# Designing a minibinder for a DinB-like domain-containing protein

Our target was a DinB-like domain-containing protein.

Target sequence: MNTLQSIKQFEPLKEQYERELELFTLEQLQQKPTEQEWSIGQVYVHLINSALYMQLSSAEQCLSGESSASGSPSDSTSEMKEMKERKNAIYAEGSLPPIRVHVDPFPGYTPIQPGSKEELIQGMAEVLRRLKELEPAVAQAPEHRTVPHPGFGEMNAKEWFLLVEMHFRHHLRQLERLKPFVASI

Starting binder: GFSARAFLRFRRHQLGYFARKNPAYAELARMAETADTPEEIAAFEEFIDEVGRTERNPGESAYVARLARSALLVRLHPDDPEAEALYRQFF

Here is the predicted structure of the unmutated complex.
Amino acid sequence: MNTLQSIKQFEPLKEQYERELELFTLEQLQQKPTEQEWSIGQVYVHLINSALYMQLSSAEQCLSGESSASGSPSDSTSEMKEMKERKNAIYAEGSLPPIRVHVDPFPGYTPIQPGSKEELIQGMAEVLRRLKELEPAVAQAPEHRTVPHPGFGEMNAKEWFLLVEMHFRHHLRQLERLKPFVASI
Amino acid sequence: GFSARAFLRFRRHQLGYFARKNPAYAELARMAETADTPEEIAAFEEFIDEVGRTERNPGESAYVARLARSALLVRLHPDDPEAEALYRQFF
């Protein structure tokens, strides 16, 4: 997978998310099935904010010299090797594993509810705009300049960039599971 | 699985980056590293609310607040089985 292919895959995925959004009212999009699950609207907010403020921000950090220091002091631990292998497998397949996303019971994280459908549409449009804006520099970025990911360890600009489409595609399972609940209310 | 070391590197890097760009985020990062008593944790949460009301980018400030809360939780409860769930919130 390269950066241009990722954008080409993201465009129809964004259109799918936009079409799914039109199936429901804002009030329906805000309904949580249980205290432990997100609403459909919160899934959209999670994806948009992760893309803008974590994933593409980290890609930019790699480009701008805000990368982490070269040569992690302890790259050879069995823990770090497992993380690197997991990352390598995901990027070789081009897909996140089908692990169920958990709403964290820690009180500090529940995605913000959307205030409107328009804000979600505009947020997804901004994600695409940022991908297109960053793509030329990311495609030429040095692979050794990295920013840490909590589950994959050190990731370079291209890896962070490619994660945006994979992350949106990953959450389609969650969206499909939530749709019948929302349609029934 | 979960790696406390990897999560720490991630949080330190991200909080450091945002703290250098915005004094309010620098204060959140400091409070996450120092808050310990219930009173201090309440002040931390109150300041998160203030940042959410005053910062121009609510999506960004919510992300930084999430990083700060995660840092505080892991520092205060390093053996809590819910620490693994923090990892999953970034997926």
């Amino acid at each position: 997978m390269n950066t241009l292919q990722s954008i080409k895959q993201f465009e129809p995925l964004k259109e799918q998310y936009e079409r799914e959004l039109e199936l429901f009212t804002l009030e329906q999009l805000q309904q949580k099935p249980t205290e432990q699950e997100w609403s459909i609207g919160q899934v959209y907010v999670h994806l948009i904010n992760s893309a803008l403020y974590m994933q593409l921000s980290s890609a930019e950090q790699c480009l701008s010299g805000e990368s982490s220091a070269s040569g992690s002091p302890s790259d050879s631990t069995s823990e770090m090797k497992e993380m690197k292998e997991r990352k390598n497998a995901i990027y070789a397949e081009g897909s996140l594993p089908p692990i169920r996303v958990h709403v964290d019971p820690f009180p500090g994280y529940t995605p913000i509810q959307p205030g409107s459908k328009e804000e979600l549409i505009q947020g997804m449009a901004e994600v695409l705009r940022r991908l297109k804006e960053l793509e030329p520099a990311v495609a030429q970025a040095p692979e050794h300049r990295t920013v840490p990911h909590p589950g994959f360890g050190e990731m370079n600009a291209k890896e962070w960039f490619l994660l945006v489409e994979m992350h949106f595609r990953h959450h389609l399972r969650q969206l499909e599971r939530l749709k019948p609940f929302v349609a029934s209310i | 699985g979960f790696s406390a070391r990897a999560f720490l590197r991630f949080r330190r890097h991200q909080l450091g980056y945002f703290a250098r760009k915005n004094p309010a985020y620098a204060e959140l990062a400091r409070m996450a590293e120092t808050a310990d008593t219930p009173e201090e944790i309440a002040a931390f949460e109150e300041f998160i609310d203030e940042v959410g009301r005053t910062e121009r980018n609510p999506g960004e400030s919510a992300y930084v607040a999430r990083l700060a809360r995660s840092a505080l939780l892991v520092r205060l409860h390093p053996d809590d089985p819910e620490a693994e769930a923090l990892y999953r919130q970034f997926f």

All structures and binding effects here were predicted by computer, so take them as presumably sensible estimates rather than measurements.

## Round 1

We began with H13N, I48V, L73F and R88D, and predicted binding was weaker. In the binder's first helix, H13 had hydrogen-bonded to the target's Q61 and E66 backbone while resting against S67, S68, V147 and P148. The smaller asparagine reached only P148. Binder position 73 also lost target F106, whereas positions 48 and 88 made little or no contact. Losing the histidine was a plausible cause, though not an isolated one. The starting design remained the running best.

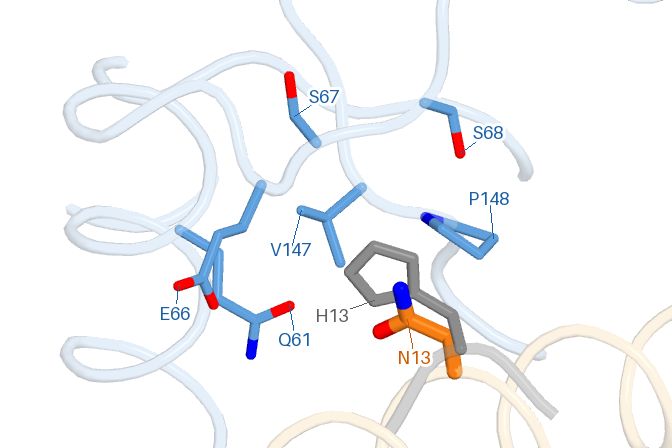
H13N beside target Q61, E66, V147 and P148, with the old side chain gray, the new one orange and target residues blue. Here and below, any dashes link polar atoms that lie close in one sampled model; the text goes by what most predictions agree on, which may be fewer bonds.

## Round 2

Next came F10E, Y17H, R66I and E82R, and the modelled interaction got stronger. In the first helix, H17 kept tyrosine's contacts and added hydrogen bonds to target S57 and E66, a natural role for its ring nitrogens. E10 gave up target M54 but lay along P148, H149 and P150.

In the fourth helix, I66 stayed against target Y109 without arginine's hydrogen bond, and in the fifth, R82 settled against target F106, perhaps because arginine suits an aromatic face better than glutamate does. All four substitutions were carried forward, sharing the credit.

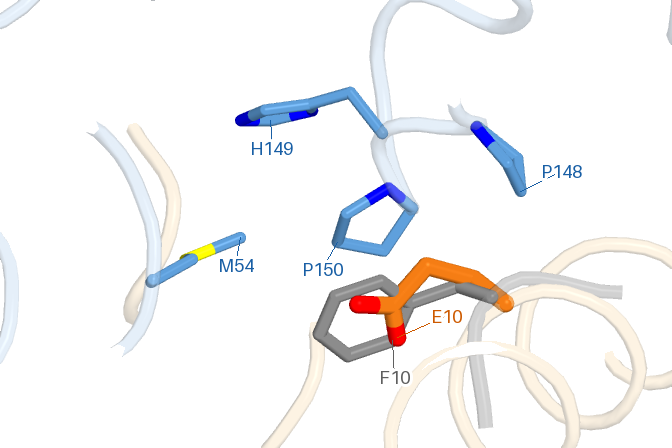
F10E with target M54, P148, H149 and P150.

## Round 3

The pair Y63F and L86V was computed to be favorable. Without its hydroxyl, the binder's ring at 63, in the fourth helix, still met target Y53 and M54 and now reached N49 too. That largely nonpolar patch may have suited phenylalanine better. In the fifth helix, the smaller V86 preserved leucine's contact with target Y109. Either substitution could have supplied the gain, and both entered the running best.

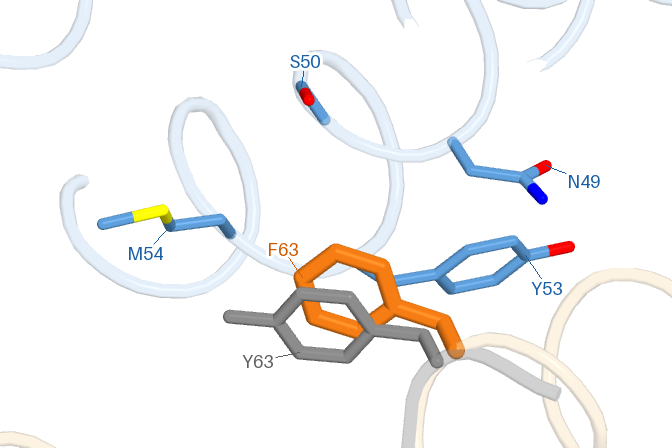
Y63F with target N49, S50, Y53 and M54.

## Round 4

With A85M and V86R, both in the fifth helix, the design ranked far worse. A85 had nestled against target D104 and F106, but methionine only grazed H102 and D104. The new arginine reached target F106 and Y109, while the binder's I66 and R69 both lost Y109, and R69 lost its hydrogen bond to the target's G108 backbone. Longer side chains may have crowded their neighbors off this loop. Neither was kept.

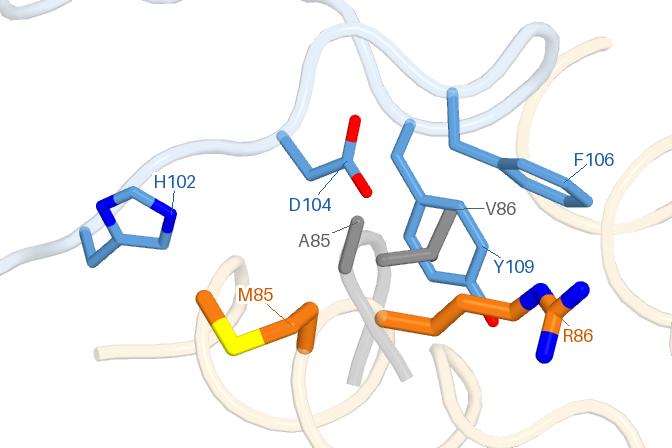
A85M and V86R with target H102, D104, F106 and Y109.

## Round 5

The combination H13M, K21N, R88V and Q89S was predicted to be damaging, and was dropped. Methionine could not replace histidine's hydrogen bond to target Q61, and it lost V147 too. Near the binder's tail, V88 let go of target H102, while S89 kept target W38 but lost the hydrogen bonds to H46 and Y109. Binder position 21 had no steady contact either way, so the cost probably arose at the other sites.

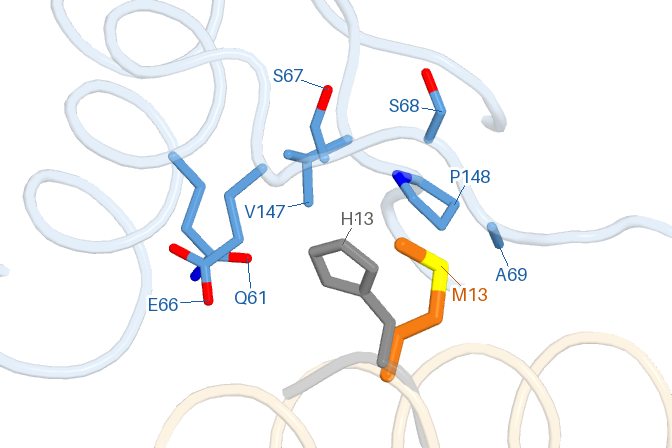
H13M with target Q61, V147 and P148.

## Round 6

After R5K, F7I, A62V and R82K, predicted binding was much weaker, and the running best stood. The binder's I7 and V62 kept their target partners, P150 and I112. But look at the lysines: K5 lost the salt bridge to target E79, and K82 held target F106 but not Y109. Binder R69 also left that loop. Charge was conserved, so arginine's reach and flat end group may have been what mattered.

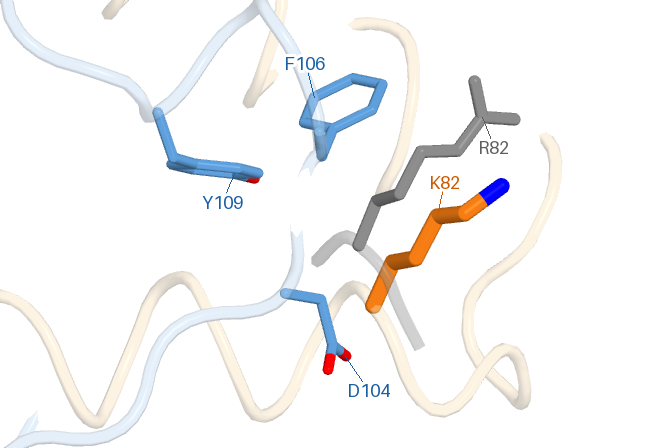
R82K with target D104, F106 and Y109.

## Round 7

Then came E10Y, Y87F, F90Q and F91L, which ranked far worse and were discarded. Y10 added target M54 and W160, but nearby binder Q14 lost its hydrogen bonds to target S58 and Q61. At the binder's other end, F87 kept tyrosine's contacts, Q90 lost target M54, and L91 no longer lay against target H149, G151 and F152. Extra packing in one place apparently could not repay the lost polar bonds and terminal rings.

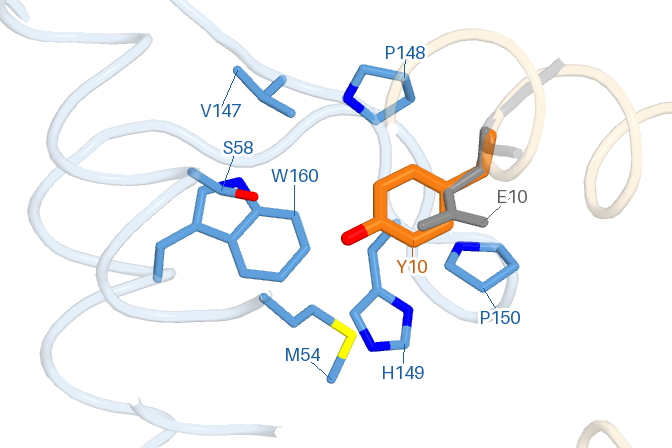
E10Y with target M54, S58, P148, H149, P150 and W160.

## Round 8

With F7L, G59H, E60D and L73E, the modelled interaction got much weaker. The binder shifted on the target. L7 still met target P150, and H59 put a ring against target I112 where there had been no side chain. The shorter D60 lost target Y53, and the charged E73 lost leucine's contact with target Y109. The shift made blame hard to assign, and nothing was retained.

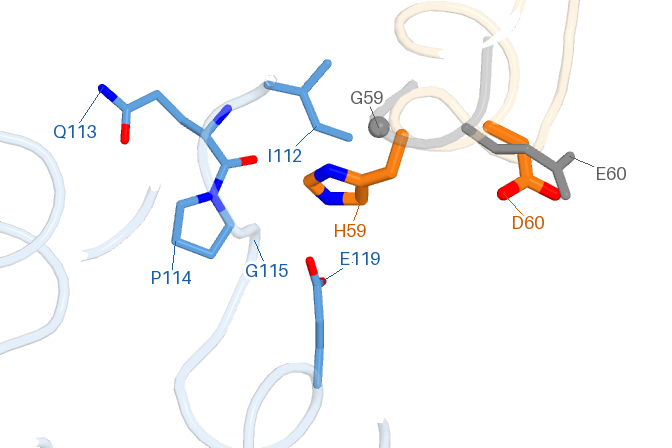
G59H and E60D near target I112, Q113 and P114, with the old binder laid onto the new pose.

## Round 9

S70A and V86Y together were computed to be unfavorable. Tyrosine spanned target F106 and Y109, yet binder L73 lost Y109 and binder F63 lost target N49. The serine at 70 had only brushed Y109. As in round 4, a larger residue at 86 seemed to gain contact at its neighbors' expense, and the running best was unchanged.

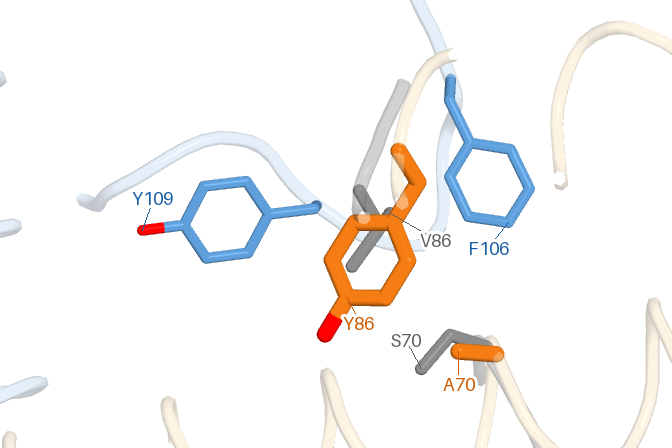
V86Y and S70A with target F106 and Y109.

## Round 10

H17Y and T54I were predicted to be tolerated, ranking about level with the running best, which stayed in place. Tyrosine gave up histidine's hydrogen bonds to target S57 and E66 but leaned on Q61 and E66. Binder position 54, in the third helix, had no lasting target contact. So those hydrogen bonds looked dispensable, perhaps because ring packing compensated.

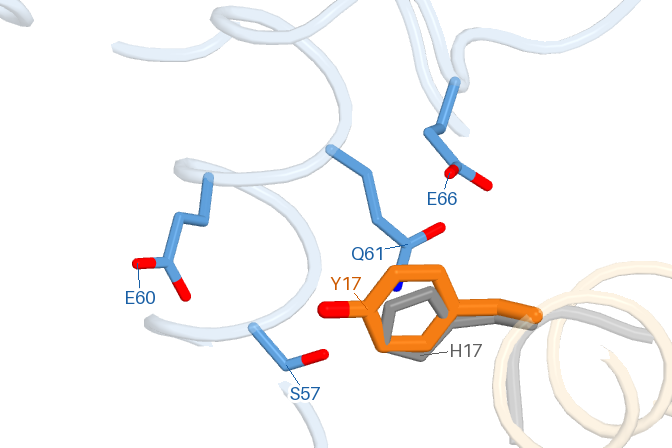
H17Y with target S57, Q61 and E66.

## Round 11

E10F and H17Y restored two starting residues, and predicted binding was weaker. Since H17Y had been tolerated in round 10, suspicion fell on E10F. Like tyrosine in round 7, phenylalanine added target M54 and W160 while binder Q14 lost its hydrogen bond to target Q61. A bulky ring here may have disturbed the polar contacts one helical turn away. We kept E10 and H17.

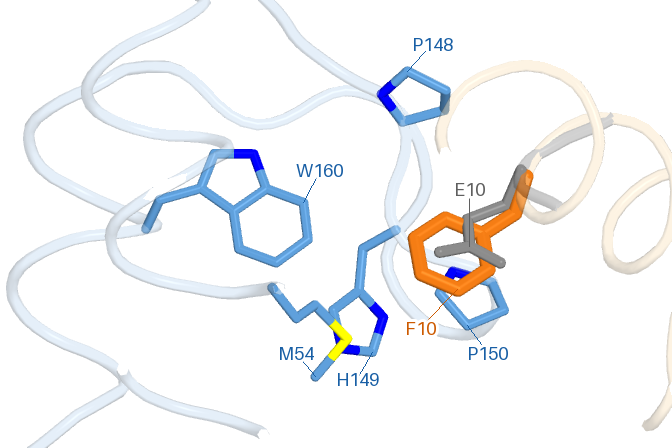
E10F with target M54, P148, H149, P150 and W160.

## Round 12

The fifth-helix substitutions R82Y and Y87L ranked worse and were set aside. Y82 held neither of arginine's target partners, F106 and Y109, and L87 met target V101 instead of P150 and G151. The binder's R69 and L73 also came away from Y109. As in round 6, replacing R82 coincided with losses around it, suggesting that it helped organize this patch.

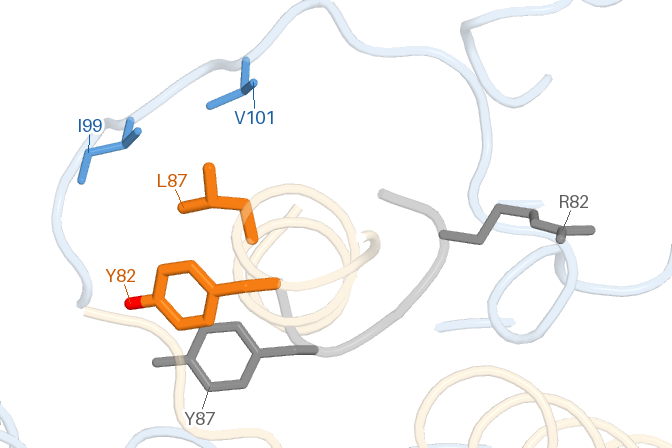
Y87L and R82Y with target I99 and V101, the old binder laid onto the new pose.

## Round 13

E60W with A85H was predicted to be severely damaging. Before, binder E60 had rested on target Y53, and A85 on target D104 and F106. Afterward, the binder could not be placed reliably, so there were no trustworthy contacts to explain the result. Crowding by the larger rings was only a guess. The running best stood.

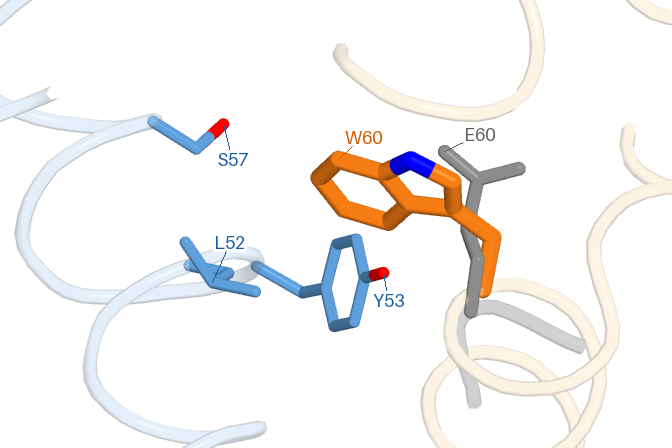
E60W with target L52, Y53 and S57, the variant laid onto the earlier design's pose.

## Round 14

R20W and E60R followed, and the modelled interaction got far weaker. In the first helix, tryptophan gave up the salt bridge to target E66 and found no steady replacement. R60 still touched target Y53 despite its reversed charge. The broken salt bridge was the visible loss, although the reversal could also have contributed. Neither substitution went forward.

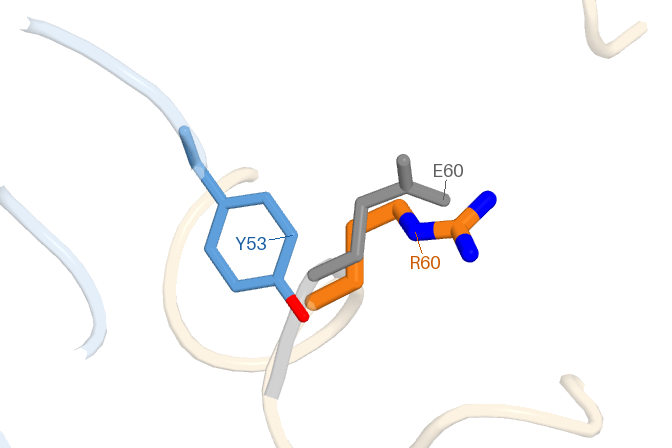
E60R with target Y53.

## Round 15

With H17T and F18V, predicted binding was much weaker. T17 hydrogen-bonded to target Q61 instead of S57 and E66, V18 lost target Y53, and binder Q14 lost its bonds to target S58 and Q61. Round 10 had suggested that histidine's bonds were expendable, so the missing rings or the disturbed Q14 seemed likelier causes. Both newcomers were also beta-branched, a shape that helices generally disfavor. Both were dropped.

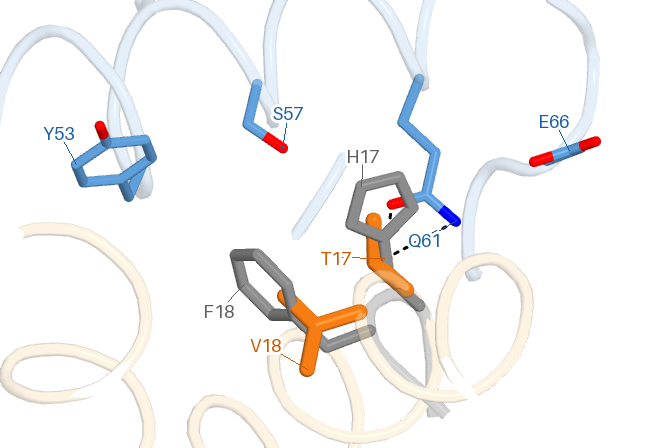
H17T and F18V with target Y53, S57, Q61 and E66.

## What the predictions favored

The overall best was the design from round 3, carrying F10E, Y17H, Y63F, R66I, E82R and L86V. It ranked far better than the start, with a confidently predicted interface.

Final binder: GFSARAFLRERRHQLGHFARKNPAYAELARMAETADTPEEIAAFEEFIDEVGRTERNPGESAFVAILARSALLVRLHPDDPRAEAVYRQFF

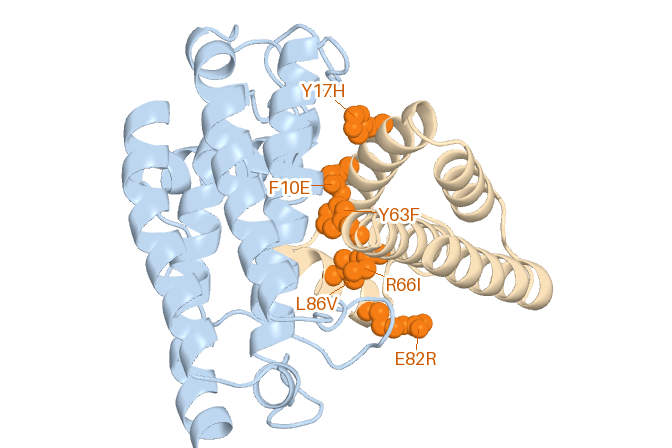
The final complex, with the target pale blue, the binder pale orange and side chains that differ from the start as orange spheres.

So what did this target want? Because substitutions came in groups, our answers were inferences. Along the binder's first helix, the predictions favored polar partners: H13 and Q14 for target Q61, and arginines at 5 and 20 for target E79 and E66. They also favored glutamate over an aromatic residue at 10, histidine or tyrosine at 17, and phenylalanine at 18.

Further along, they favored binder E60 and F63 against target Y53, and aromatic rings at 87, 90 and 91 against target M54 and the stretch from H149 to F152. Around the target's F106 and Y109, they preferred binder arginines at 69 and 82, aliphatic residues at 66 and 73, and small ones at 85 and 86.

The predictions argued against replacing H13 or E60, stripping away the terminal rings, or adding bulk at 10, 85 or 86. A larger side chain often touched more of the target while its neighbors lost their hold and predicted binding weakened.